# Side-chain preferences at a nanobody interface with phosphoglycerate kinase

## The target and its site

The target was a protein annotated as phosphoglycerate kinase, possibly a single domain of it, and the binder was a nanobody (VHH).

Target sequence: MGLDMYAYATADTFDAEVDFIPKTAAEIAYWRKHPNLHGWMEKLYYAKGGHDIDFNCANVALTVEDLDRLEADIRAKALPFTEGFFFGESDGSEVEGDLAFIVAARAAIVEGKTVFYTAWW

Starting nanobody sequence: QVQLQESGGGLVQPGGSLRLSCAASGSTVNLNFMGWYRQAPGKQREQVATIEKDGDTEYADSVKGRFTISRDNAKNTVYLQMNSLKPEDTAVYYCNAPYPDDDGLLRKSWGQGTQVTVSS

Folding the sequences together gives this model.
Amino acid sequence: MGLDMYAYATADTFDAEVDFIPKTAAEIAYWRKHPNLHGWMEKLYYAKGGHDIDFNCANVALTVEDLDRLEADIRAKALPFTEGFFFGESDGSEVEGDLAFIVAARAAIVEGKTVFYTAWW
Amino acid sequence: QVQLQESGGGLVQPGGSLRLSCAASGSTVNLNFMGWYRQAPGKQREQVATIEKDGDTEYADSVKGRFTISRDNAKNTVYLQMNSLKPEDTAVYYCNAPYPDDDGLLRKSWGQGTQVTVSS
Repeated sequence: MGLDMYAYATADTFDAEVDFIPKTAAEIAYWRKHPNLHGWMEKLYYAKGGHDIDFNCANVALTVEDLDRLEADIRAKALPFTEGFFFGESDGSEVEGDLAFIVAARAAIVEGKTVFYTAWW
Repeated sequence: QVQLQESGGGLVQPGGSLRLSCAASGSTVNLNFMGWYRQAPGKQREQVATIEKDGDTEYADSVKGRFTISRDNAKNTVYLQMNSLKPEDTAVYYCNAPYPDDDGLLRKSWGQGTQVTVSS
């Protein structure tokens, strides 16, 4: 078993950027065992006031401003070093997939959808 | 959809032992990963121990060697054996079980908690 990571787009609307419960969503990205991306998302989640104790099965929305910052951090190789028992290791091979997510996420936001990240392990 | 019920908490002297149980029930129970968390007054809730369906475990450093997590998959029940208890272990202990819903979206359930008090 291990860290499975998902990004989704949903037409649902929410009053909050964390801890919302979508009714439907379409997957727009998937990663397995990319802990440094997960750590970046975890910092975002708690900065937005997330209440989940371990950021497991919890949702955080990504705005255009969040995507701009994430893209910059990906390109600068500045994702935070992150570890966990089931998380595996980020080795740099993920950059192309990370950037493809950014493209898909921006497109979804242009269509009026909410993009969010969640994971479990 | 999934309900969790903790039991086994109580008052115990330092050095004592307790065994916590968490029984899961519901119409669509799928227990892939279960864990124990605790929250002391004025502190954030923290992970104590987790166990996967295949038996892999993880422990917080503060409880390693003193606490043992185990599970009975046939009963959808997880246990926490707590030995060599210290006043610092005083907290409400919560069980947690993440699961995918029918649409594959990730959900999780928390129990109501069981109080553990270690006091001389």

Residues are numbered sequentially along each chain, without an antibody numbering scheme. The site comprised target strand residues, including Tyr6, Tyr8, Phe116, Thr118 and Trp120, and several loops. These carried target Met1, the stretch from Ile21 to Ala25, an acidic segment from Asp52 to Cys57, and the aromatic Phe85, Phe86 and Trp121.

Every structure and effect described here came from computational prediction of the interface, not from measurement. Each trial made one or more substitutions in the best nanobody so far, called the reference, and was compared with it.

## CDR3 and CDR1 around the target strands

Trial 1 made P100R in CDR3, where proline had rested against target Trp120. The substitution was predicted to be advantageous and entered the reference. Arginine kept the tryptophan contact and added a hydrogen bond to target Tyr6, while binder Pro98 also came against Trp120. A long side chain able both to lie on a ring and to donate a hydrogen bond probably suited this spot, despite the loss of a hydrogen bond between binder Tyr37 and target Asp54.

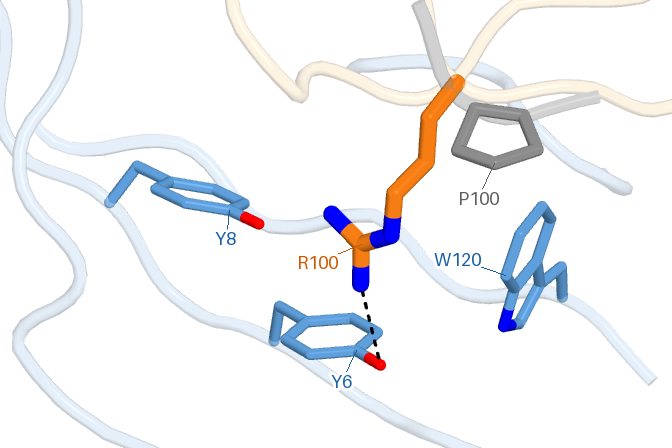
P100R is shown with the old side chain in gray, the new one in orange, and target Tyr6, Tyr8 and Trp120 in blue. The close-ups each come from a single predicted structure, whose polar contacts are dashed; the discussion ignores those that don't recur across predictions.

Trial 2 introduced F33Y in CDR1, adding a hydroxyl to a ring that touched target Met1. It was predicted to be tolerated, without benefit, and was not retained. Tyrosine preserved that contact and formed a hydrogen bond to target Asn56, which may only have repaid the cost of removing the hydroxyl from water.

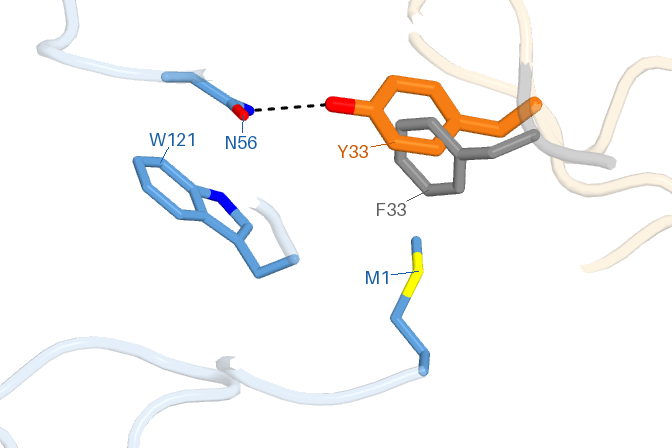
F33Y is shown beside target Met1, Asn56 and Trp121.

Trial 3 combined F33Y with D56N in CDR2 and L105F in CDR3. Binder Phe33 had touched target Met1, binder Asp56 had only grazed it, and binder Leu105 had lain against target Tyr8 and Pro22. The variant was a better predicted binder, and all three substitutions were carried forward. Phe105 kept the leucine's partners and extended to target Lys23, Thr24, Ala25 and Phe116. Tyr33 hydrogen-bonded to target Asn56 and met Trp121, whereas the binder's own Asn56 made no consistent contact. The broader packing of the phenyl ring between strand and loop was a plausible explanation, although its contribution was not isolated.

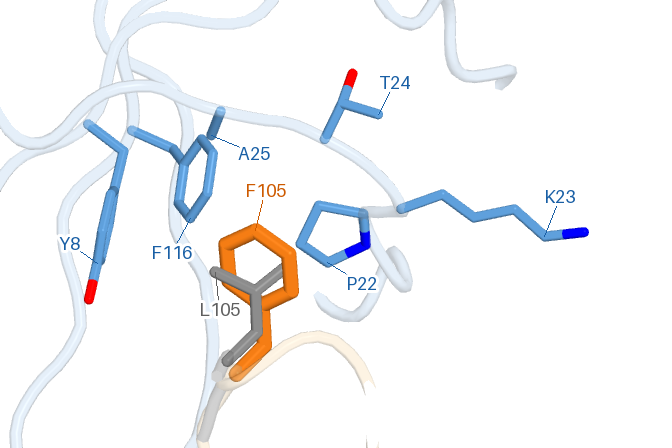
L105F is shown among target Tyr8, Pro22, Lys23, Thr24, Ala25 and Phe116.

Trial 4 made E52V, D54Y and F105Y. Binder Glu52 had touched target Met1, binder Asp54 had lacked a regular partner, and binder Phe105 had occupied the patch around target Tyr8 and Pro22. Together the substitutions were predicted to be severely damaging, and they were discarded. The nanobody could no longer be placed reliably on the target, so no new contacts could be read. A hydroxyl may have been hard to accommodate at position 105, but either CDR2 change could also have been responsible.

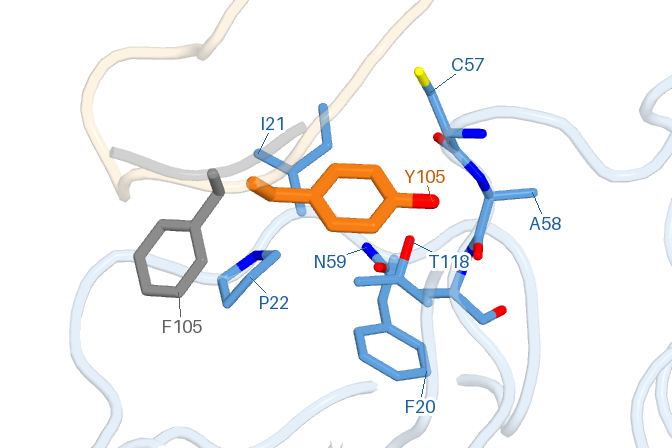
F105Y is overlaid on the reference pose near target Phe20, Ile21, Pro22, Cys57 and Thr118.

Trial 5 introduced P98E, R100K and F105R, all in CDR3. Pro98 and Arg100 had both contacted target Trp120, with the arginine also bonding to Tyr6, while Phe105 had covered the target loop from Pro22 to Ala25. This variant was a far poorer predicted binder and was set aside. No dependable arrangement of the complex emerged. Replacing a well-packed ring with a charge, or bringing glutamate toward an acidic target, could each have been costly, but neither effect could be separated from that of the lysine.

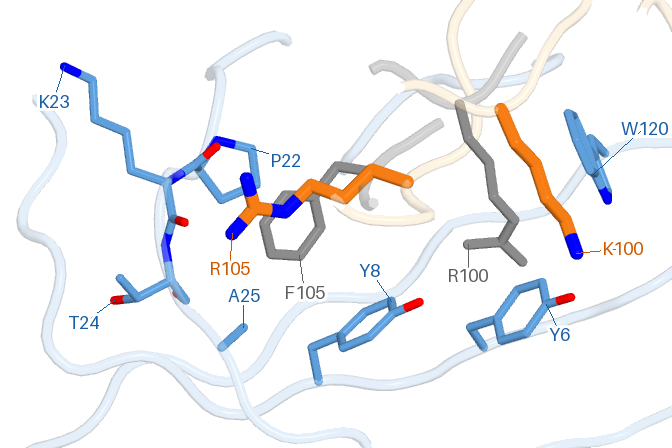
F105R and R100K are overlaid on the reference pose with target Tyr6, Tyr8, Pro22 to Ala25 and Trp120.

## CDR2 beside the target's amino terminus

Trial 6 made E52D, shortening the acidic side chain that lay against target Met1. The change was predicted to be harmless but brought no gain, and the reference stood. Aspartate still reached Met1, and binder Gln47 and Thr50 gained contacts with target Phe85 and Phe86, respectively. Side-chain length therefore seemed to matter little here.

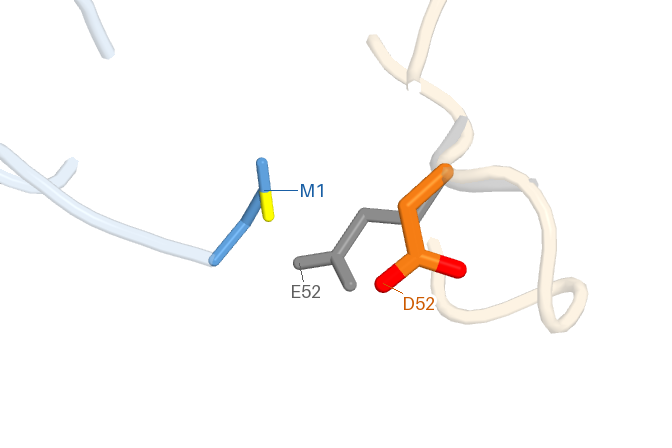
E52D is shown beside target Met1, with the reference nanobody overlaid on the variant's pose.

Trial 7 replaced the same neighbor of target Met1 with an aromatic residue, through E52Y. Predicted binding was essentially unchanged, and glutamate was kept. The tyrosine lay against target Phe86 instead of Met1, apparently trading one modest contact for another. The negative charge did not appear to be required.

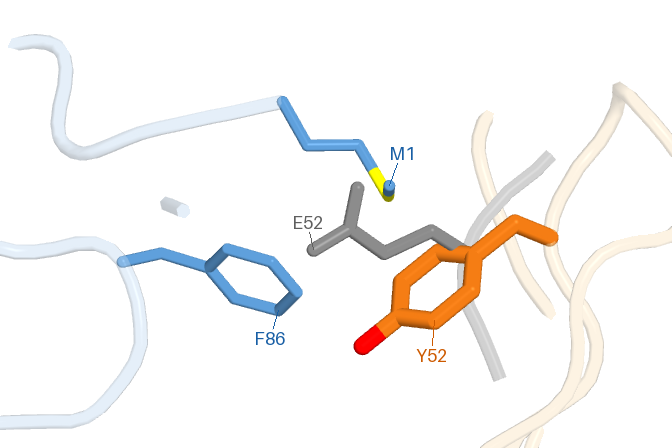
E52Y is shown with target Met1 and Phe86.

## Around target Trp120 and Lys23

Trial 8 made P98R at a CDR3 proline that touched target Trp120. It was predicted to be helpful, and the variant became the reference. Arginine lay against target Cys57 and Trp120 and hydrogen-bonded to the backbone of Trp121. Binder Tyr33, Gln47 and Thr50 gained contacts with target Trp120, Phe85 and Met1, respectively, while binder Arg107 drew back from target Ile21. The longer side chain probably filled space that proline could not reach, and its positive charge may have complemented the acidic target.

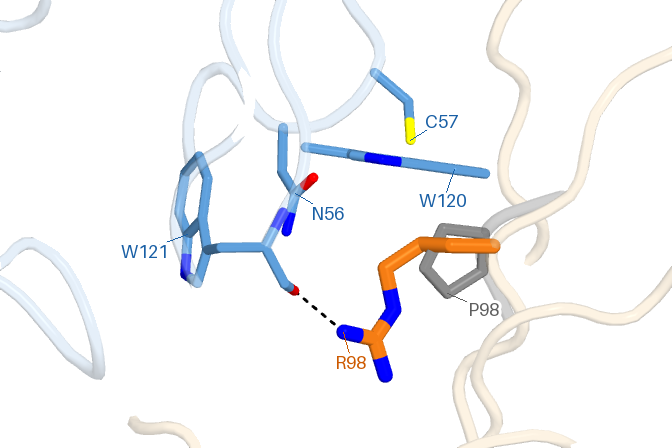
P98R is shown with target Asn56, Cys57, Trp120 and Trp121.

Trial 9 combined N32E, E52K and R100S, one in each CDR. Binder Asn32 and Arg100 had rested on target Trp120, the arginine also bonding to Tyr6, and binder Glu52 had touched target Met1. The combination was predicted to be very harmful and was dropped. Glu32 and Lys52 kept their predecessors' partners, but Ser100 scarcely reached Trp120 and made no bond to Tyr6. Binder Asp103 also lost contact with target Lys23. Removal of the arginine was the most visible candidate, although the altered charges at the other positions may have contributed.

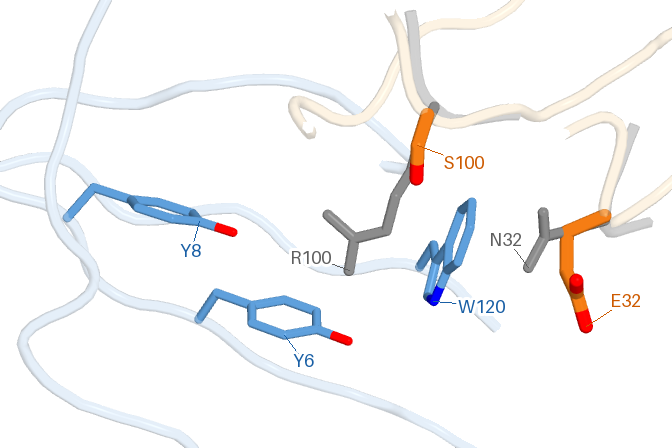
R100S and N32E are shown with target Tyr6, Tyr8 and Trp120.

Trial 10 made D103N, neutralizing a CDR3 residue that lay against target Lys23. The substitution was predicted to be tolerated, with no advantage, and was not adopted. Asparagine kept the contact, which suggested that charge attraction to this lysine contributed little.

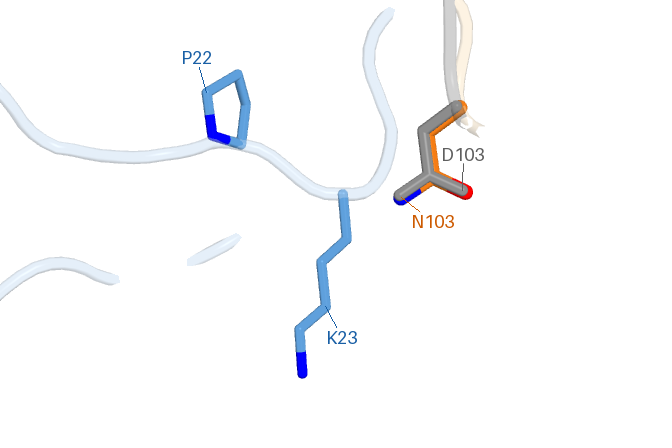
D103N is shown beside target Pro22 and Lys23.

Trial 11 made R98K, where arginine had touched target Cys57 and Trp120 and bonded to the Trp121 backbone. The variant was a comparable predicted binder, so arginine remained. Lysine lay against target Asn56, Cys57 and Trp120 without the hydrogen bond. Length and positive charge, which the two residues share, thus seemed more important than that particular bond.

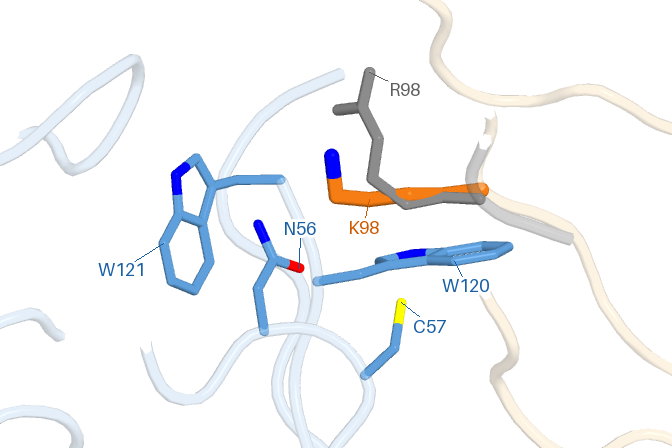
R98K is shown with target Asn56, Cys57, Trp120 and Trp121.

## The hydrophobic pair in CDR3

Trial 12 made L106G, removing a side chain nestled among target Tyr6, Cys57, Thr118, Ala119 and Trp120. This was predicted to be damaging, and leucine was retained. Glycine only brushed Cys57 and Trp120, and neighboring binder Phe105 lost contact with target Phe116. The substitution probably left a hydrophobic hollow unfilled and may also have loosened the loop.

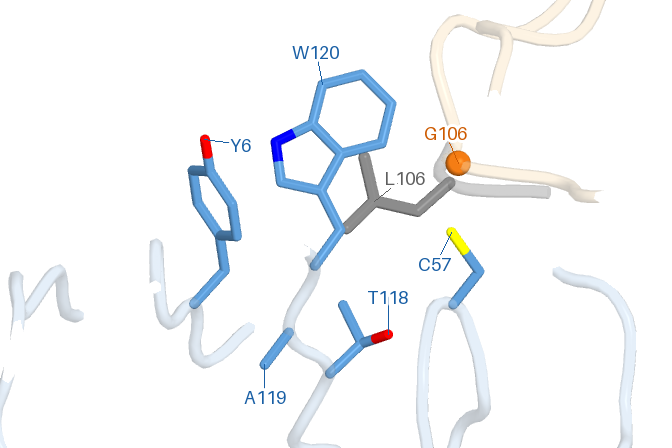
L106G is shown among target Tyr6, Cys57, Thr118, Ala119 and Trp120.

Trial 13 introduced F105W, enlarging the ring that spanned target Tyr8, Phe116 and Pro22 to Ala25. The result was a far poorer predicted binder, and the reference was kept. Tryptophan gained a hydrogen bond to the backbone of target Pro22 but lost Lys23 and Phe116. Binder Thr50, Asp103 and Leu106 also parted from target Met1, Lys23 and Thr118, respectively. The larger ring apparently fitted badly enough to disturb its surroundings, a cost the new bond did not offset.

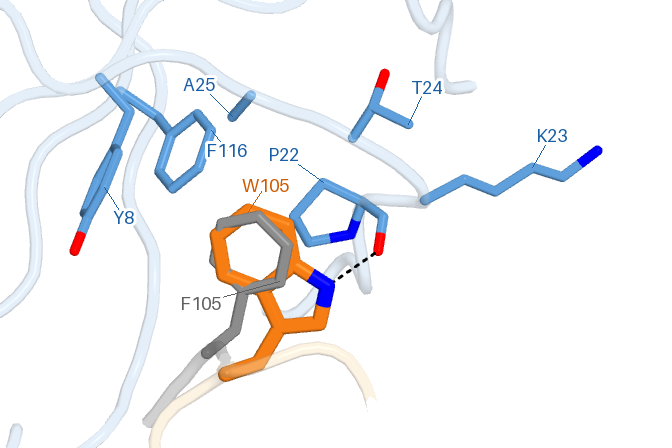
F105W is shown among target Tyr8, Pro22 to Ala25 and Phe116.

Trial 14 made L106F, enlarging the leucine that sat among target Tyr6, Cys57 and Thr118 to Trp120. It was predicted to be harmless, though no better, and was not carried forward. Phenylalanine kept all the leucine's partners, suggesting that either bulky hydrophobic residue could fill this space. Binder Arg100 lost its bond to target Tyr6 and binder Phe105 its contact with target Phe116, so neither interaction seemed indispensable.

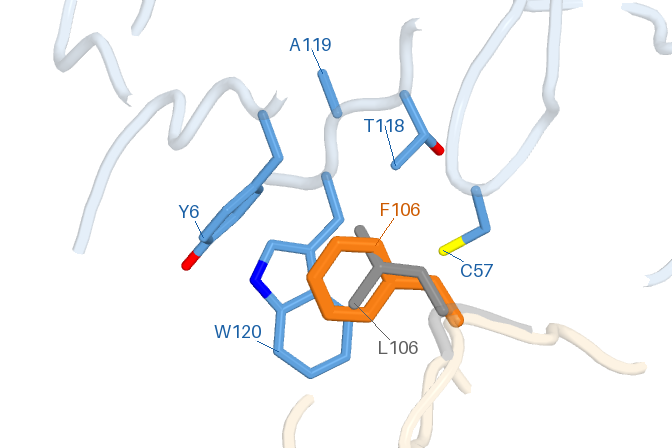
L106F is shown among target Tyr6, Cys57, Thr118, Ala119 and Trp120.

## The CDR3 margin and the neighboring CDRs

Trial 15 made Y99R at a CDR3 residue that only skimmed target Trp120. The effect was predicted to be neutral, and tyrosine stayed. Arginine made equally little contact, although binder Glu52 gained a hydrogen bond to the backbone of target Met1. Comparison with positions 98 and 100 suggested that arginine helped where it could lie against the target, and that added charge alone was insufficient.

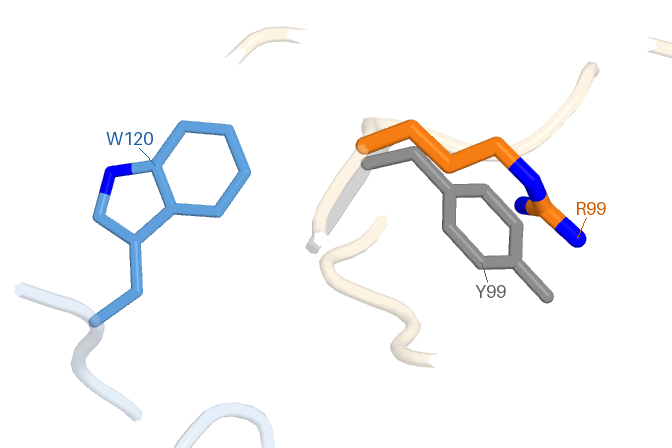
Y99R is shown near target Trp120.

Trial 16 made D101G, where the aspartate had made only glancing contact with target Ile21. The substitution was predicted to be harmful and was rejected. Glycine had no consistent partner, binder Asp103 lost target Lys23, and binder Phe105 lost target Tyr8 and Phe116. These indirect losses suggested that aspartate helped hold CDR3 in a shape that the more flexible glycine did not maintain.

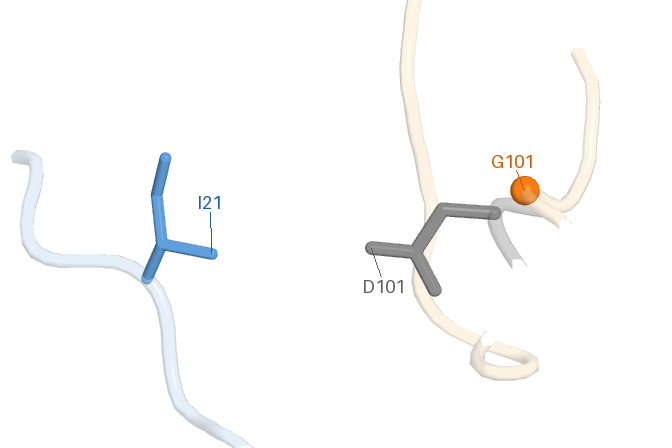
D101G is shown near target Ile21.

Trial 17 combined Y33F, D103G and R107Y. In the reference, binder Tyr33 touched target Met1 and Trp120, Asp103 touched target Lys23, and Arg107 grazed target Ile21 and Cys57. The variant was a poorer predicted binder and was not kept. Phe33 retained its partners and added target Trp121, and Tyr107 settled against Ile21, but Gly103 made no regular contact and binder Gln47 left target Phe85. Glycine may again have loosened CDR3, although the cause was not isolated.

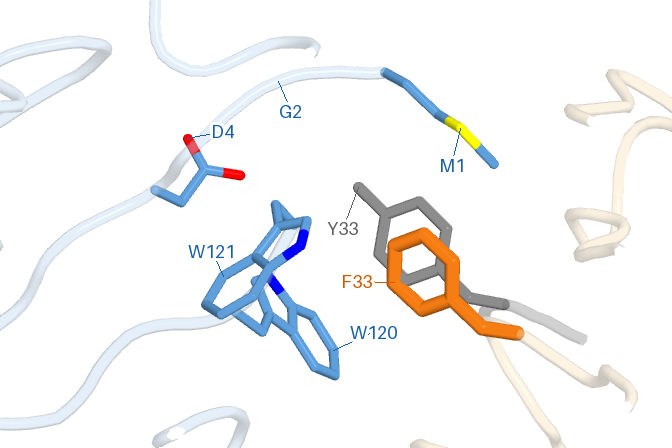
Y33F is shown with target Met1, Gly2, Asp4, Trp120 and Trp121.

Trial 18 joined Y33F to E52Q and R107S. Binder Tyr33 and Glu52 had shared target Met1, the tyrosine also touching Trp120, while binder Arg107 had lain at the fringe of target Ile21 and Cys57. The set was predicted to be damaging and left the reference unchanged. Phe33 again added target Trp121, Gln52 stayed on Met1, and Ser107 just reached Cys57. Binder Gln47 and Thr50 lost target Phe85 and Met1, respectively, but these small shifts did not clearly explain the result. Trials 17 and 18 both removed the Tyr33 hydroxyl and Arg107, so either may have mattered.

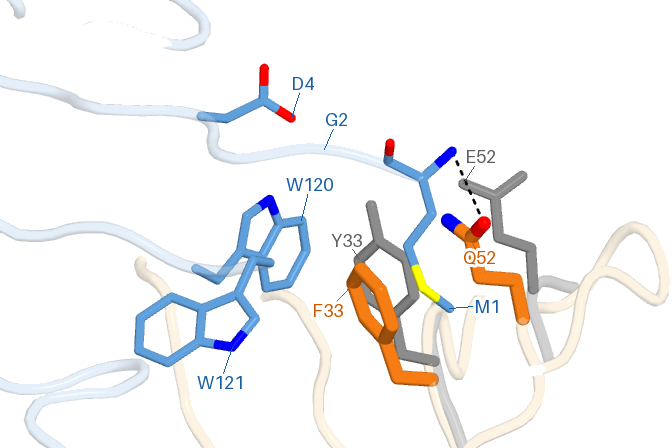
Y33F and E52Q are shown with target Met1, Gly2, Asp4, Trp120 and Trp121.

## The interface as a whole

The best design was the reference established in trial 8, carrying F33Y, D56N, P98R, P100R and L105F. It was a far better predicted binder than the starting nanobody, and its interface was modelled with confidence.

Final nanobody sequence: QVQLQESGGGLVQPGGSLRLSCAASGSTVNLNYMGWYRQAPGKQREQVATIEKDGNTEYADSVKGRFTISRDNAKNTVYLQMNSLKPEDTAVYYCNARYRDDDGFLRKSWGQGTQVTVSS

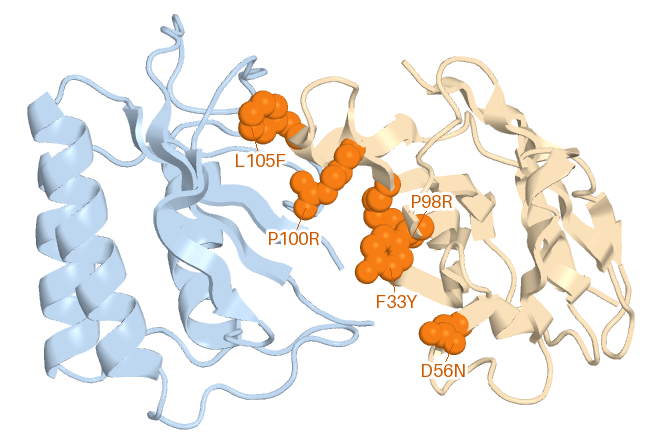
The final complex is shown with the target in pale blue, the nanobody in pale orange, and side chains that differ from the start as orange spheres.

The predictions favored an interface carried mainly by CDR3. Around target Trp120, they favored long, positively charged side chains: arginine or lysine at binder position 98 and arginine at 100. Phenylalanine at 105 accompanied the best designs, lying between target Tyr8 and the loop from Pro22 to Ala25, while 106 called for a bulky hydrophobic residue such as leucine or phenylalanine. Binder Lys108 formed salt bridges with target Asp52 and Asp54 in both the starting and final models, although its importance was never tested. Binder positions 52, 99 and 103 accepted the single substitutions tried.

The predictions argued against tryptophan at 105 and against glycine at 106 or 101, even though the latter position hardly met the target. With less certainty, because the substitutions came in groups, they also disfavored tyrosine or arginine at 105, an acidic residue at 98, a short side chain at 100, and replacing binder Tyr33 and Arg107 together.